# Design review: a minibinder against a Planctomycetota carbonic anhydrase

The starting design is a 76-residue minibinder that the modelling cannot place on its target with any confidence. The target is a carbonic anhydrase from Planctomycetota, possibly just one domain of the protein.

Target sequence: MSFCTAINCMDGRIQLLVIPFLQTRFKAEFVDCITEPGPVRVFDQTTDPAMLKSILTRIDISVNHHGSSQIAVCAHPDCSGNPVEDEVQKAQLKKATAFLKETYPAVTVAGFWIESNQQPQEYC

Starting binder: DQEIIDVAERLVEFARTDGDRRIAKIVMKHFIKQIKRNNPDGNGEAVRLLYRFIREVDREDRRHRRHRHHRHHHHQ

The predicted pose of the binder on its target:
């Protein structure tokens, strides 16, 4: 059994785009889904430390207990939980990806941007 | 800054497992980086307190490693 980790918006419109894509991209049987309303914002700010702890706890379970060797960080336009311009959200995506690469140096971490009704695009 | 310190204090106070301590350090190191990016000259009180909390967690990690090492030898 092989697992990967996905940090993604809770928006239902993108779930069925992300899960099968990551199974193929990472050759993973299972995708541990960690969702929040606009989670990339949490890595750019200090305003929601309880949310950051909760996300990291779930990532730690996926990596250290399930053995996930790849992490995807996902973001998408029109996110009501993170109502910022696309360029701002893309910058947050880069920061979140970089933070997780630093935190889990033995794990492959990639950032994906998901336009409406399109397959995820590897952004970083 | 006081909100960050309050959260960090709770993370250290309620850390019970190796995982809790790992996460607490990750969060506190993240906060230090963010504070320093926003205030490049700032190694102010918040940063000093966060480093102190990290060192407290490191002391707890050393205590728990010694206990596991000691117990492993006894099981042999």
């Amino acid at each position: 059994m092989s697992f990967c980790t996905a940090i993604n918006c809770m928006d239902g419109r993108i779930q069925l785009l992300v899960i099968p894509f990551l199974q193929t991209r990472f050759k993973a049987e299972f995708v541990d889904c960690i969702t929040e309303p606009g989670p990339v914002r949490v890595f750019d700010q200090t305003t929601d430390p309880a949310m950051l702890k909760s996300i990291l706890t779930r990532i730690d379970i996926s990596v250290n207990h399930h053995g996930s060797s790849q992490i995807a960080v996902c973001a998408h336009p029109d996110c009501s939980g993170n109502p910022v311009e696309d360029e701002v959200q893309k910058a947050q995506l880069k920061k979140a990806t970089a933070f997780l690469k630093e935190t889990y140096p033995a794990v492959t971490v990639a950032g994906f941007w998901i336009e409406s009704n399109q397959q995820p695009q590897e952004y970083c | 800054d006081q909100e960050i310190i309050d959260v960090a204090e709770r993370l250290v106070e309620f850390a019970r497992t190796d995982g809790d301590r790992r996460i607490a350090k990750i969060v506190m190191k993240h906060f230090i980086k963010q504070i320093k990016r926003n205030n490049p000259d700032g190694n102010g009180e918040a940063v000093r307190l966060l480093y102190r909390f990290i060192r407290e967690v490191d002391r707890e990690d050393r205590r728990h490693r010694r206990h596991r090492h000691h117990r492993h030898h006894h099981h042999q």

All structures here are computed, and every judgement of binding comes from a prediction of interface quality, with nothing measured. Each trial mutates the baseline, meaning the best design so far, and is compared with it.

## Trial 1: I23Y

Ile23, in the binder's second helix, becomes a larger, aromatic tyrosine. It has no reliable contacts in the unplaced starting design. The variant ranks lower and is dropped. Its pose is also uncertain, so contacts cannot explain the difference.

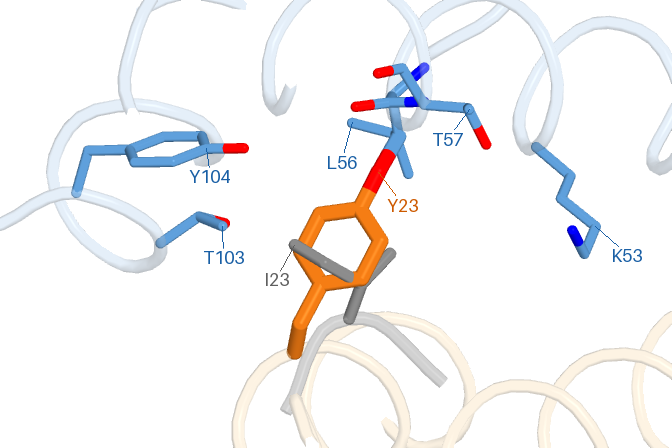
I23Y near target Lys53, Leu56 and Thr57, with the old binder overlaid on the new pose, the old side chain gray, the new one orange and target residues blue. Throughout, dashed lines are the polar contacts of just the one model drawn; the description keeps to bonds found in a majority of the models.

## Trial 2: G19R

Gly19, also in the second helix and without known contacts, becomes arginine. Predicted affinity is higher, and G19R enters the baseline.

The binder now has a credible pose, in which Arg19 lies against target Asp60 and Ile61 and forms a salt bridge with Asp60. The long side chain probably supplies an anchor that glycine cannot, and replacing glycine may also steady the helix.

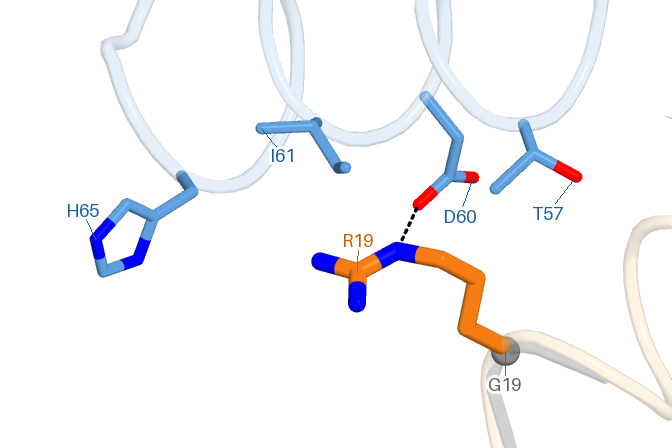
G19R with target Thr57, Asp60, Ile61 and His65.

## Trial 3: H30A

His30, in the second helix, hydrogen-bonds to the backbone of target Phe43 and touches Leu52 and Phe99. Cutting it back to alanine leaves the ranking about the same, and the baseline keeps histidine.

The pose shifts, bringing Ala30 against target Glu102 and Thr103. Binder Ile4, Ile23 and Ile26 lose contacts with target Thr46, Lys53 and Phe99 respectively, while binder Arg10, Asp20 and Val27 gain them with Pro49, Lys53 and Phe99. The new arrangement may compensate for the missing ring.

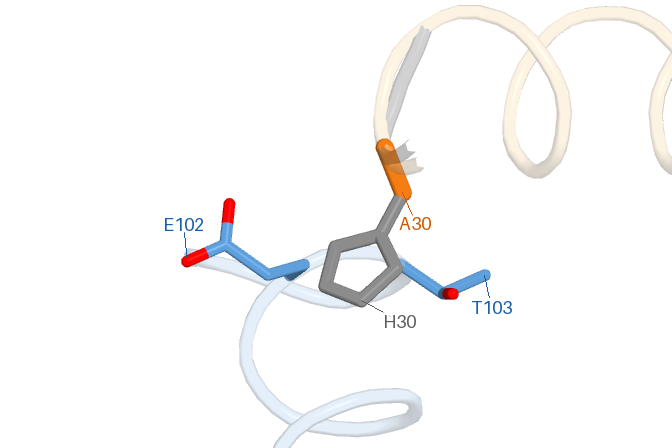
H30A with target Glu102 and Thr103, the old binder overlaid on the new pose.

## Trial 4: R19N

Arg19, which contacts target Ile61 and pairs with Asp60, becomes asparagine. The design ranks lower and is set aside. It no longer docks convincingly, perhaps because a short, neutral amide replaces neither arginine's charge nor its packing surface.

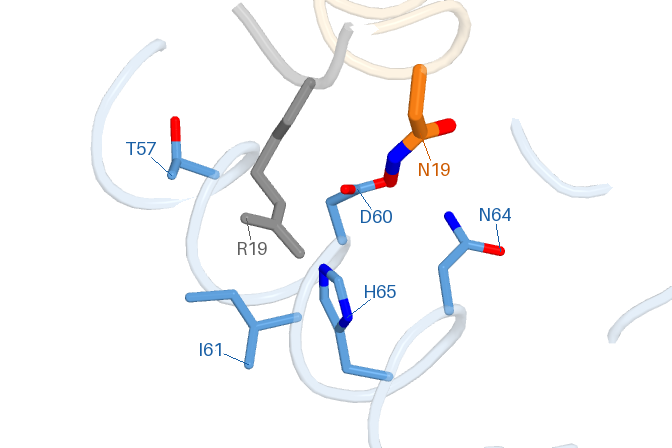
R19N with target Asp60, Ile61, Asn64 and His65.

## Trial 5: R19F

The same arginine, lying over target Asp60 and Ile61, becomes phenylalanine. Predicted affinity is essentially unchanged, so arginine stays.

Phe19 rests on target Thr57, Asp60 and Ile61. Binder Ile23 loses Lys53, Leu56 and Thr57, while binder Val27, Phe31 and Lys33 pick up Lys53, Pro49 and Phe99 respectively. On this baseline the salt bridge is dispensable, apparently because a large hydrophobic ring and rearranged packing can substitute.

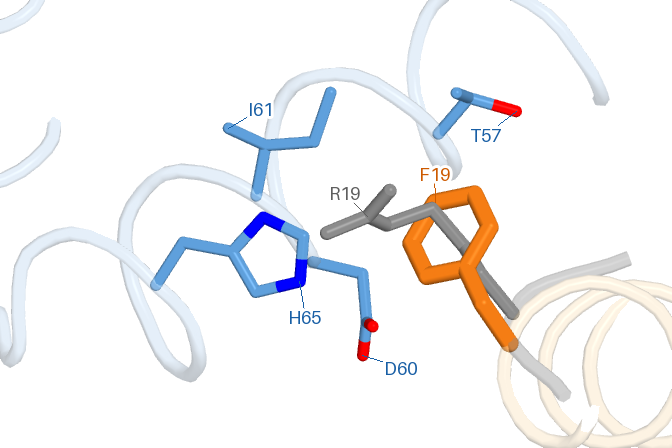
R19F with target Thr57, Asp60 and Ile61.

## Trial 6: L11R

Leu11, in the binder's first helix, sits against target Lys53 and is changed to arginine. Predicted affinity is far lower, and the mutation is discarded.

The pose becomes unreliable. Leucine suits the hydrocarbon stem of a lysine, whereas arginine probably brings repulsion and may disturb packing between the binder's helices.

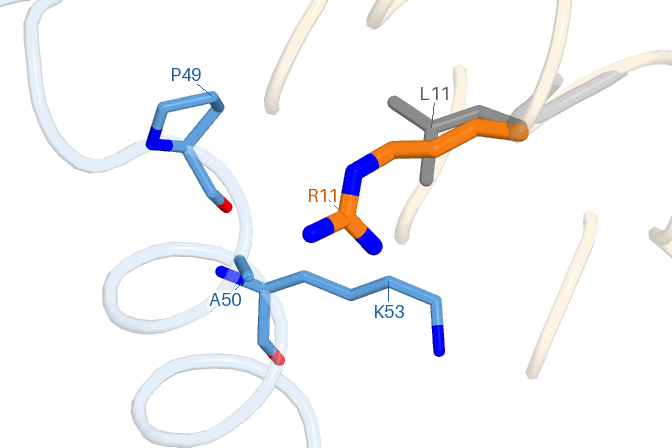
L11R near target Pro49, Ala50 and Lys53, the variant overlaid on the earlier design's pose.

## Trial 7: R22E

Arg22, a helical turn from Arg19, also forms a salt bridge with target Asp60. With glutamate in its place, the binder ranks lower, and arginine is retained. No dependable pose remains, plausibly because an attractive pair has become two neighbouring negative charges.

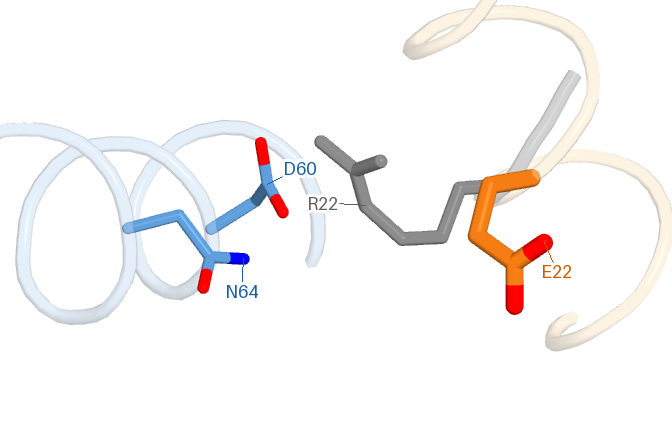
R22E with target Asp60 and Asn64.

## Trial 8: R22L

Here Arg22, the partner of target Asp60, becomes uncharged leucine. Predicted affinity is lower, and the baseline stands. Placement is again uncertain. Since leucine brings no repelling charge, the loss of the salt bridge itself seems to matter.

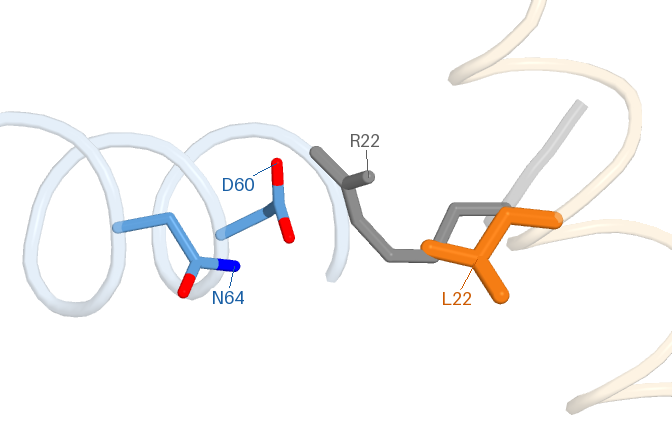
R22L with target Asp60 and Asn64.

## Trial 9: M28I

Met28, in the second helix, has no consistent contact with the target and becomes isoleucine. This variant ranks far higher, making G19R+M28I the baseline.

Ile28 has no consistent target contact either, and binder His30 loses its hydrogen bond to the backbone of target Phe43. The contacts do not explain the gain. One possibility is that the stiffer, branched side chain improves the binder's internal packing.

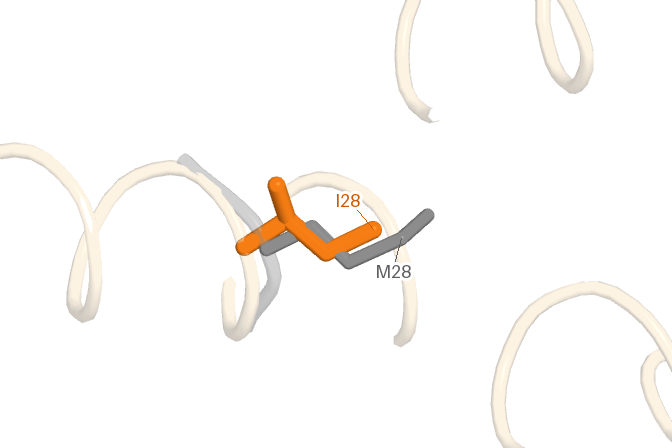
M28I, with no target residue close enough to draw.

## Trial 10: R16S

Arg16, in the loop between the binder's first two helices, has no regular partner on the target. Changing it to serine gives lower predicted affinity, so it remains arginine. Ser16 has no partner either, leaving the cause unclear, though an effect on the loop's shape is possible.

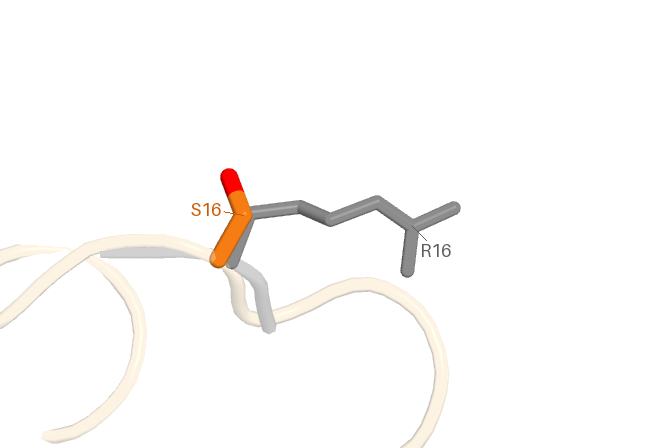
R16S, with no target residue within drawing range.

## Trial 11: D1R

Asp1, at the binder's N-terminus, makes no lasting target contact and is switched to arginine. The result ranks lower and is not kept.

Arg1 also stays clear of the target, and binder Arg19 regains a contact with target Ile61; neither accounts for the decline. A negative charge generally stabilizes the start of a helix, so the cost may lie within the binder.

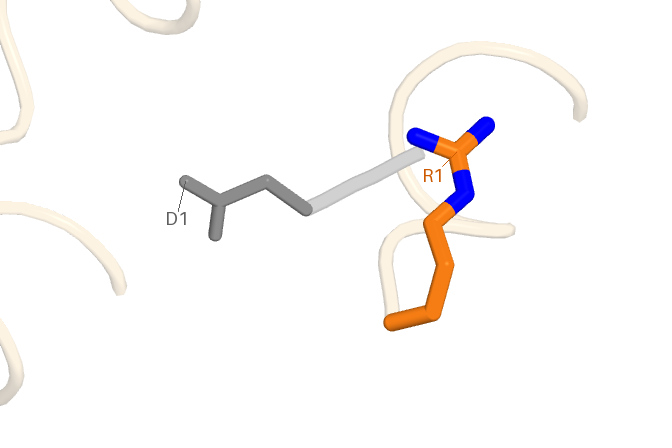
D1R, the old binder overlaid on the new pose, with no target residue near enough to show.

## Trial 12: R19N

Asparagine replaces Arg19 again, now with Ile28 present. In this baseline the arginine lies against target Asp60 and forms a salt bridge with it. Predicted affinity is far lower, and Arg19 stays. The binder again loses its defined placement, suggesting that Ile28 cannot make up for a weak anchor here.

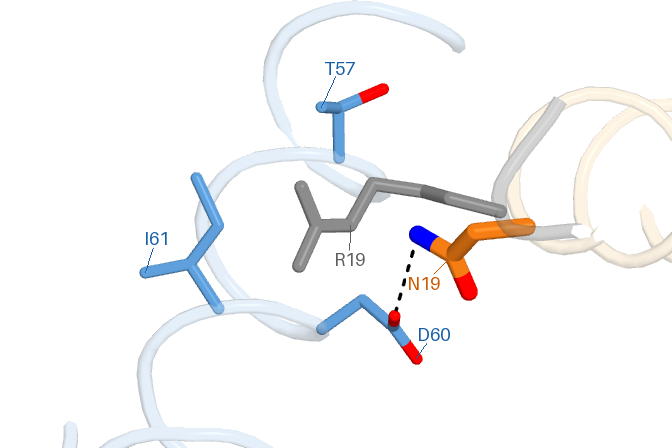
R19N with target Thr57, Asp60 and Ile61.

## Trial 13: R22W

Tryptophan replaces Arg22, which is paired with target Asp60. The variant ranks far lower and is dropped.

Trp22 touches target Asp60, Thr103 and Tyr104. Binder Arg19 gains a hydrogen bond to target His65, and binder His30 one to the Phe43 backbone. However, His30 loses its packing against Phe43, as do binder Ile23 against Asp60 and Ile26 against Leu56. Every replacement tried at position 22 removes the positive charge, the likeliest shared cause; here bulk may also displace neighbours.

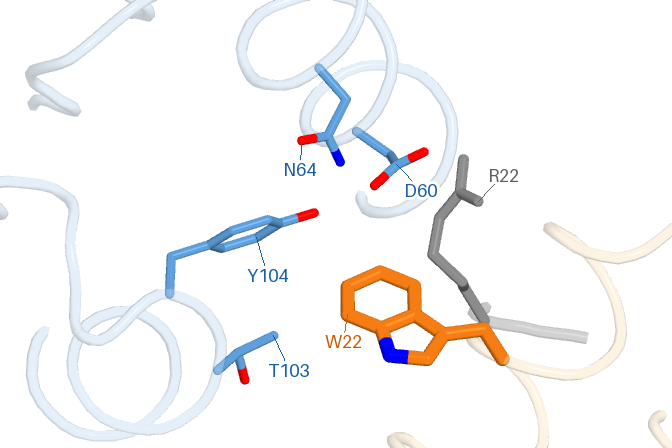
R22W with target Asp60, Asn64, Thr103 and Tyr104.

## Trial 14: R19H

Arg19, with its salt bridge to target Asp60, becomes histidine. Predicted affinity is much lower, so the baseline is unchanged.

The model cannot settle on a pose. Histidine is shorter than arginine and mostly neutral, yet smaller and more polar than phenylalanine, so it probably offers neither a good ion pair nor enough hydrophobic packing.

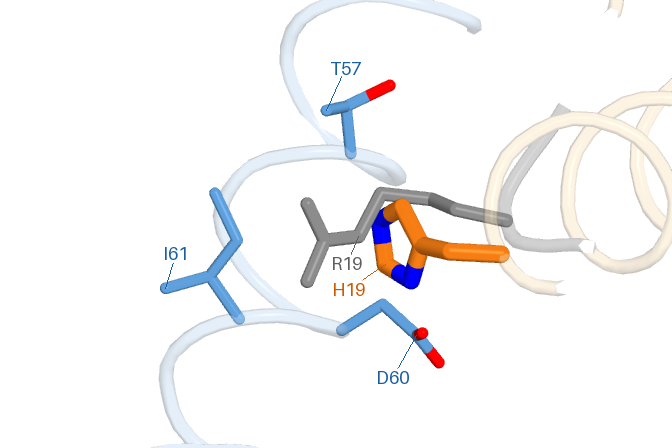
R19H with target Thr57, Asp60 and Ile61.

## Trial 15: I4N

Ile4, in the first helix, rests against Thr46 in a target loop and becomes asparagine. The binder ranks far lower, and the mutation is left behind.

Asn4 still touches Thr46. Binder Arg19 gains Ile61, but binder Ile23 loses Lys53, and His30 loses the baseline's hydrogen bond to the backbone of target Gln45. A polar residue that favors helices poorly may unsettle this helix and, through it, the wider interface.

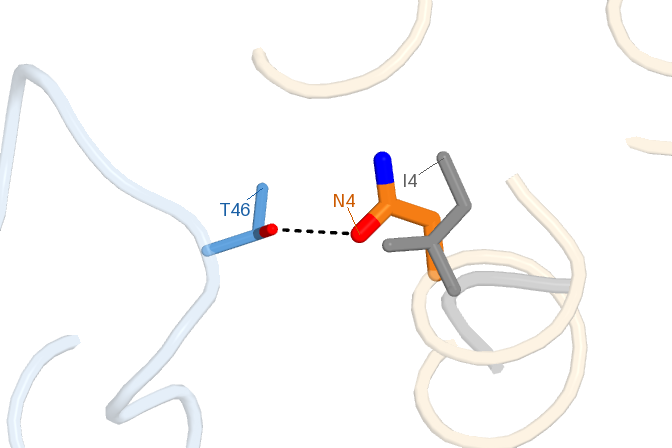
I4N with target Thr46.

## Trial 16: I26V

Ile26, in the second helix, meets a largely hydrophobic patch formed by target Leu56, Phe99 and Thr103. Valine shortens it by one carbon. Predicted affinity is far lower, and isoleucine stays.

Val26 keeps Phe99 and Thr103 but no longer reaches Leu56, and binder His30 loses its bond to the Gln45 backbone. The patch appears to need isoleucine's full reach.

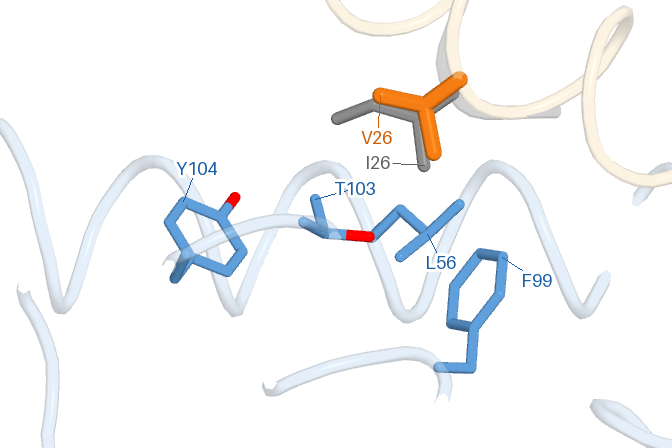
I26V with target Leu56, Phe99, Thr103 and Tyr104.

## Trial 17: I23Y

Tyrosine is tried at position 23 on the G19R+M28I baseline, where Ile23 nestles among target Lys53, Leu56, Thr57 and Asp60. It ranks far lower and is not adopted. The variant has no trustworthy pose, probably because the ring is too large where the two proteins' helices meet closely.

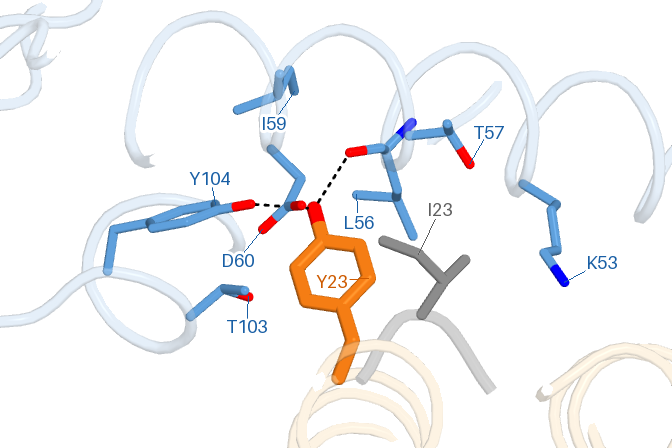
I23Y with target Lys53, Leu56, Thr57 and Asp60.

## Trial 18: R37E

Arg37, late in the second helix, forms a salt bridge with target Asp44 but lies near the like-charged Lys95. It becomes glutamate. Predicted affinity is higher, and R37E joins the baseline.

The relationships reverse: Glu37 pairs with Lys95 and sits near the like-charged Asp44. Binder Gln34 also gains a hydrogen bond to Lys95. Engaging the lysine, with this added bond, seems to be worth more than pairing with the aspartate.

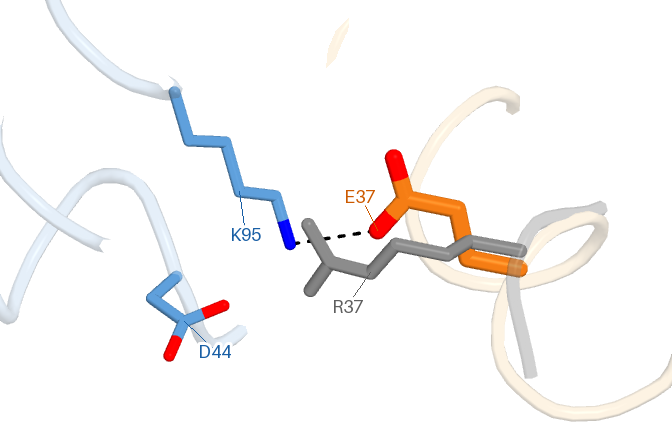
R37E with target Asp44 and Lys95.

## Trial 19: I4V

Ile4, against target Thr46, is shortened to valine. The two designs rank about equally, and the baseline keeps isoleucine. Val4 preserves the Thr46 contact. Taken with I4N, this suggests that hydrophobic character matters more here than exact length.

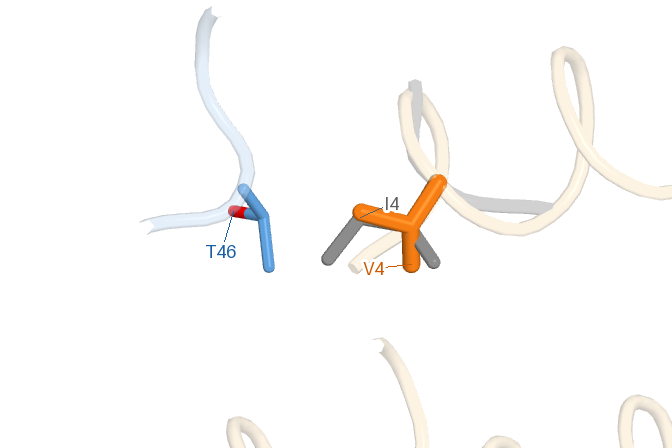
I4V with target Thr46.

## The resulting design

The best design is G19R+M28I+R37E, which ranks far higher than the start and has a confidently predicted interface.

Final binder: DQEIIDVAERLVEFARTDRDRRIAKIVIKHFIKQIKENNPDGNGEAVRLLYRFIREVDREDRRHRRHRHHRHHHHQ

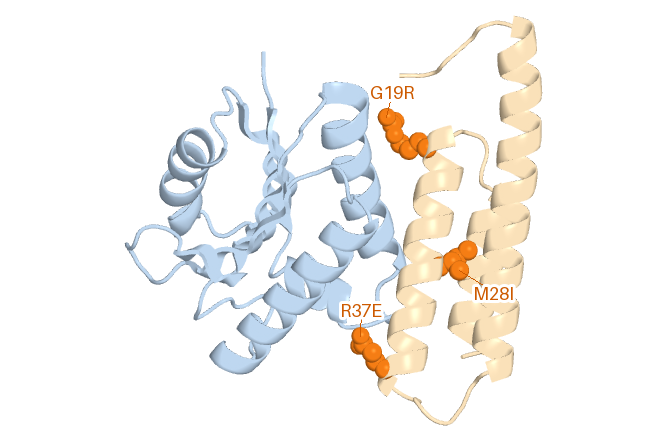
The final complex, with the target pale blue, the binder pale orange and side chains that differ from the start as orange spheres.

## What this target wants

The predictions favor a binder whose second helix carries most of the interface, with hydrophobic residues in the middle and charges at either end. At one end, target Asp60 pairs with binder Arg19 and Arg22. No tested substitute matches arginine at 22. At 19, phenylalanine holds level on an earlier baseline, while glycine, asparagine and histidine fare worse. At the other end, glutamate at 37 is preferred to arginine, pairing with target Lys95.

In the middle, the models favor isoleucine at 23, against target Lys53, Leu56 and Thr57, and at 26, against Leu56, Phe99 and Thr103. Avoid tyrosine at 23 and valine at 26. Binder His30 touches target Phe43, Leu52 and Phe99, though alanine is tolerated on an earlier baseline with a shifted pose.

The first helix adds hydrophobic support: isoleucine or valine at 4 for target Thr46, and leucine at 11 for Lys53. Avoid asparagine at 4 and arginine at 11. Other modelled contacts remain untested, including binder Val7 and Phe31 with target Pro49, Val27 with Leu52, Lys33 with Glu102, and Gln34 with Asp44 and Lys95.

Positions outside the interface also count. The predictions strongly favor Ile28 over methionine, and prefer Asp1 and Arg16 to the replacements tried, although none of them consistently touches the target.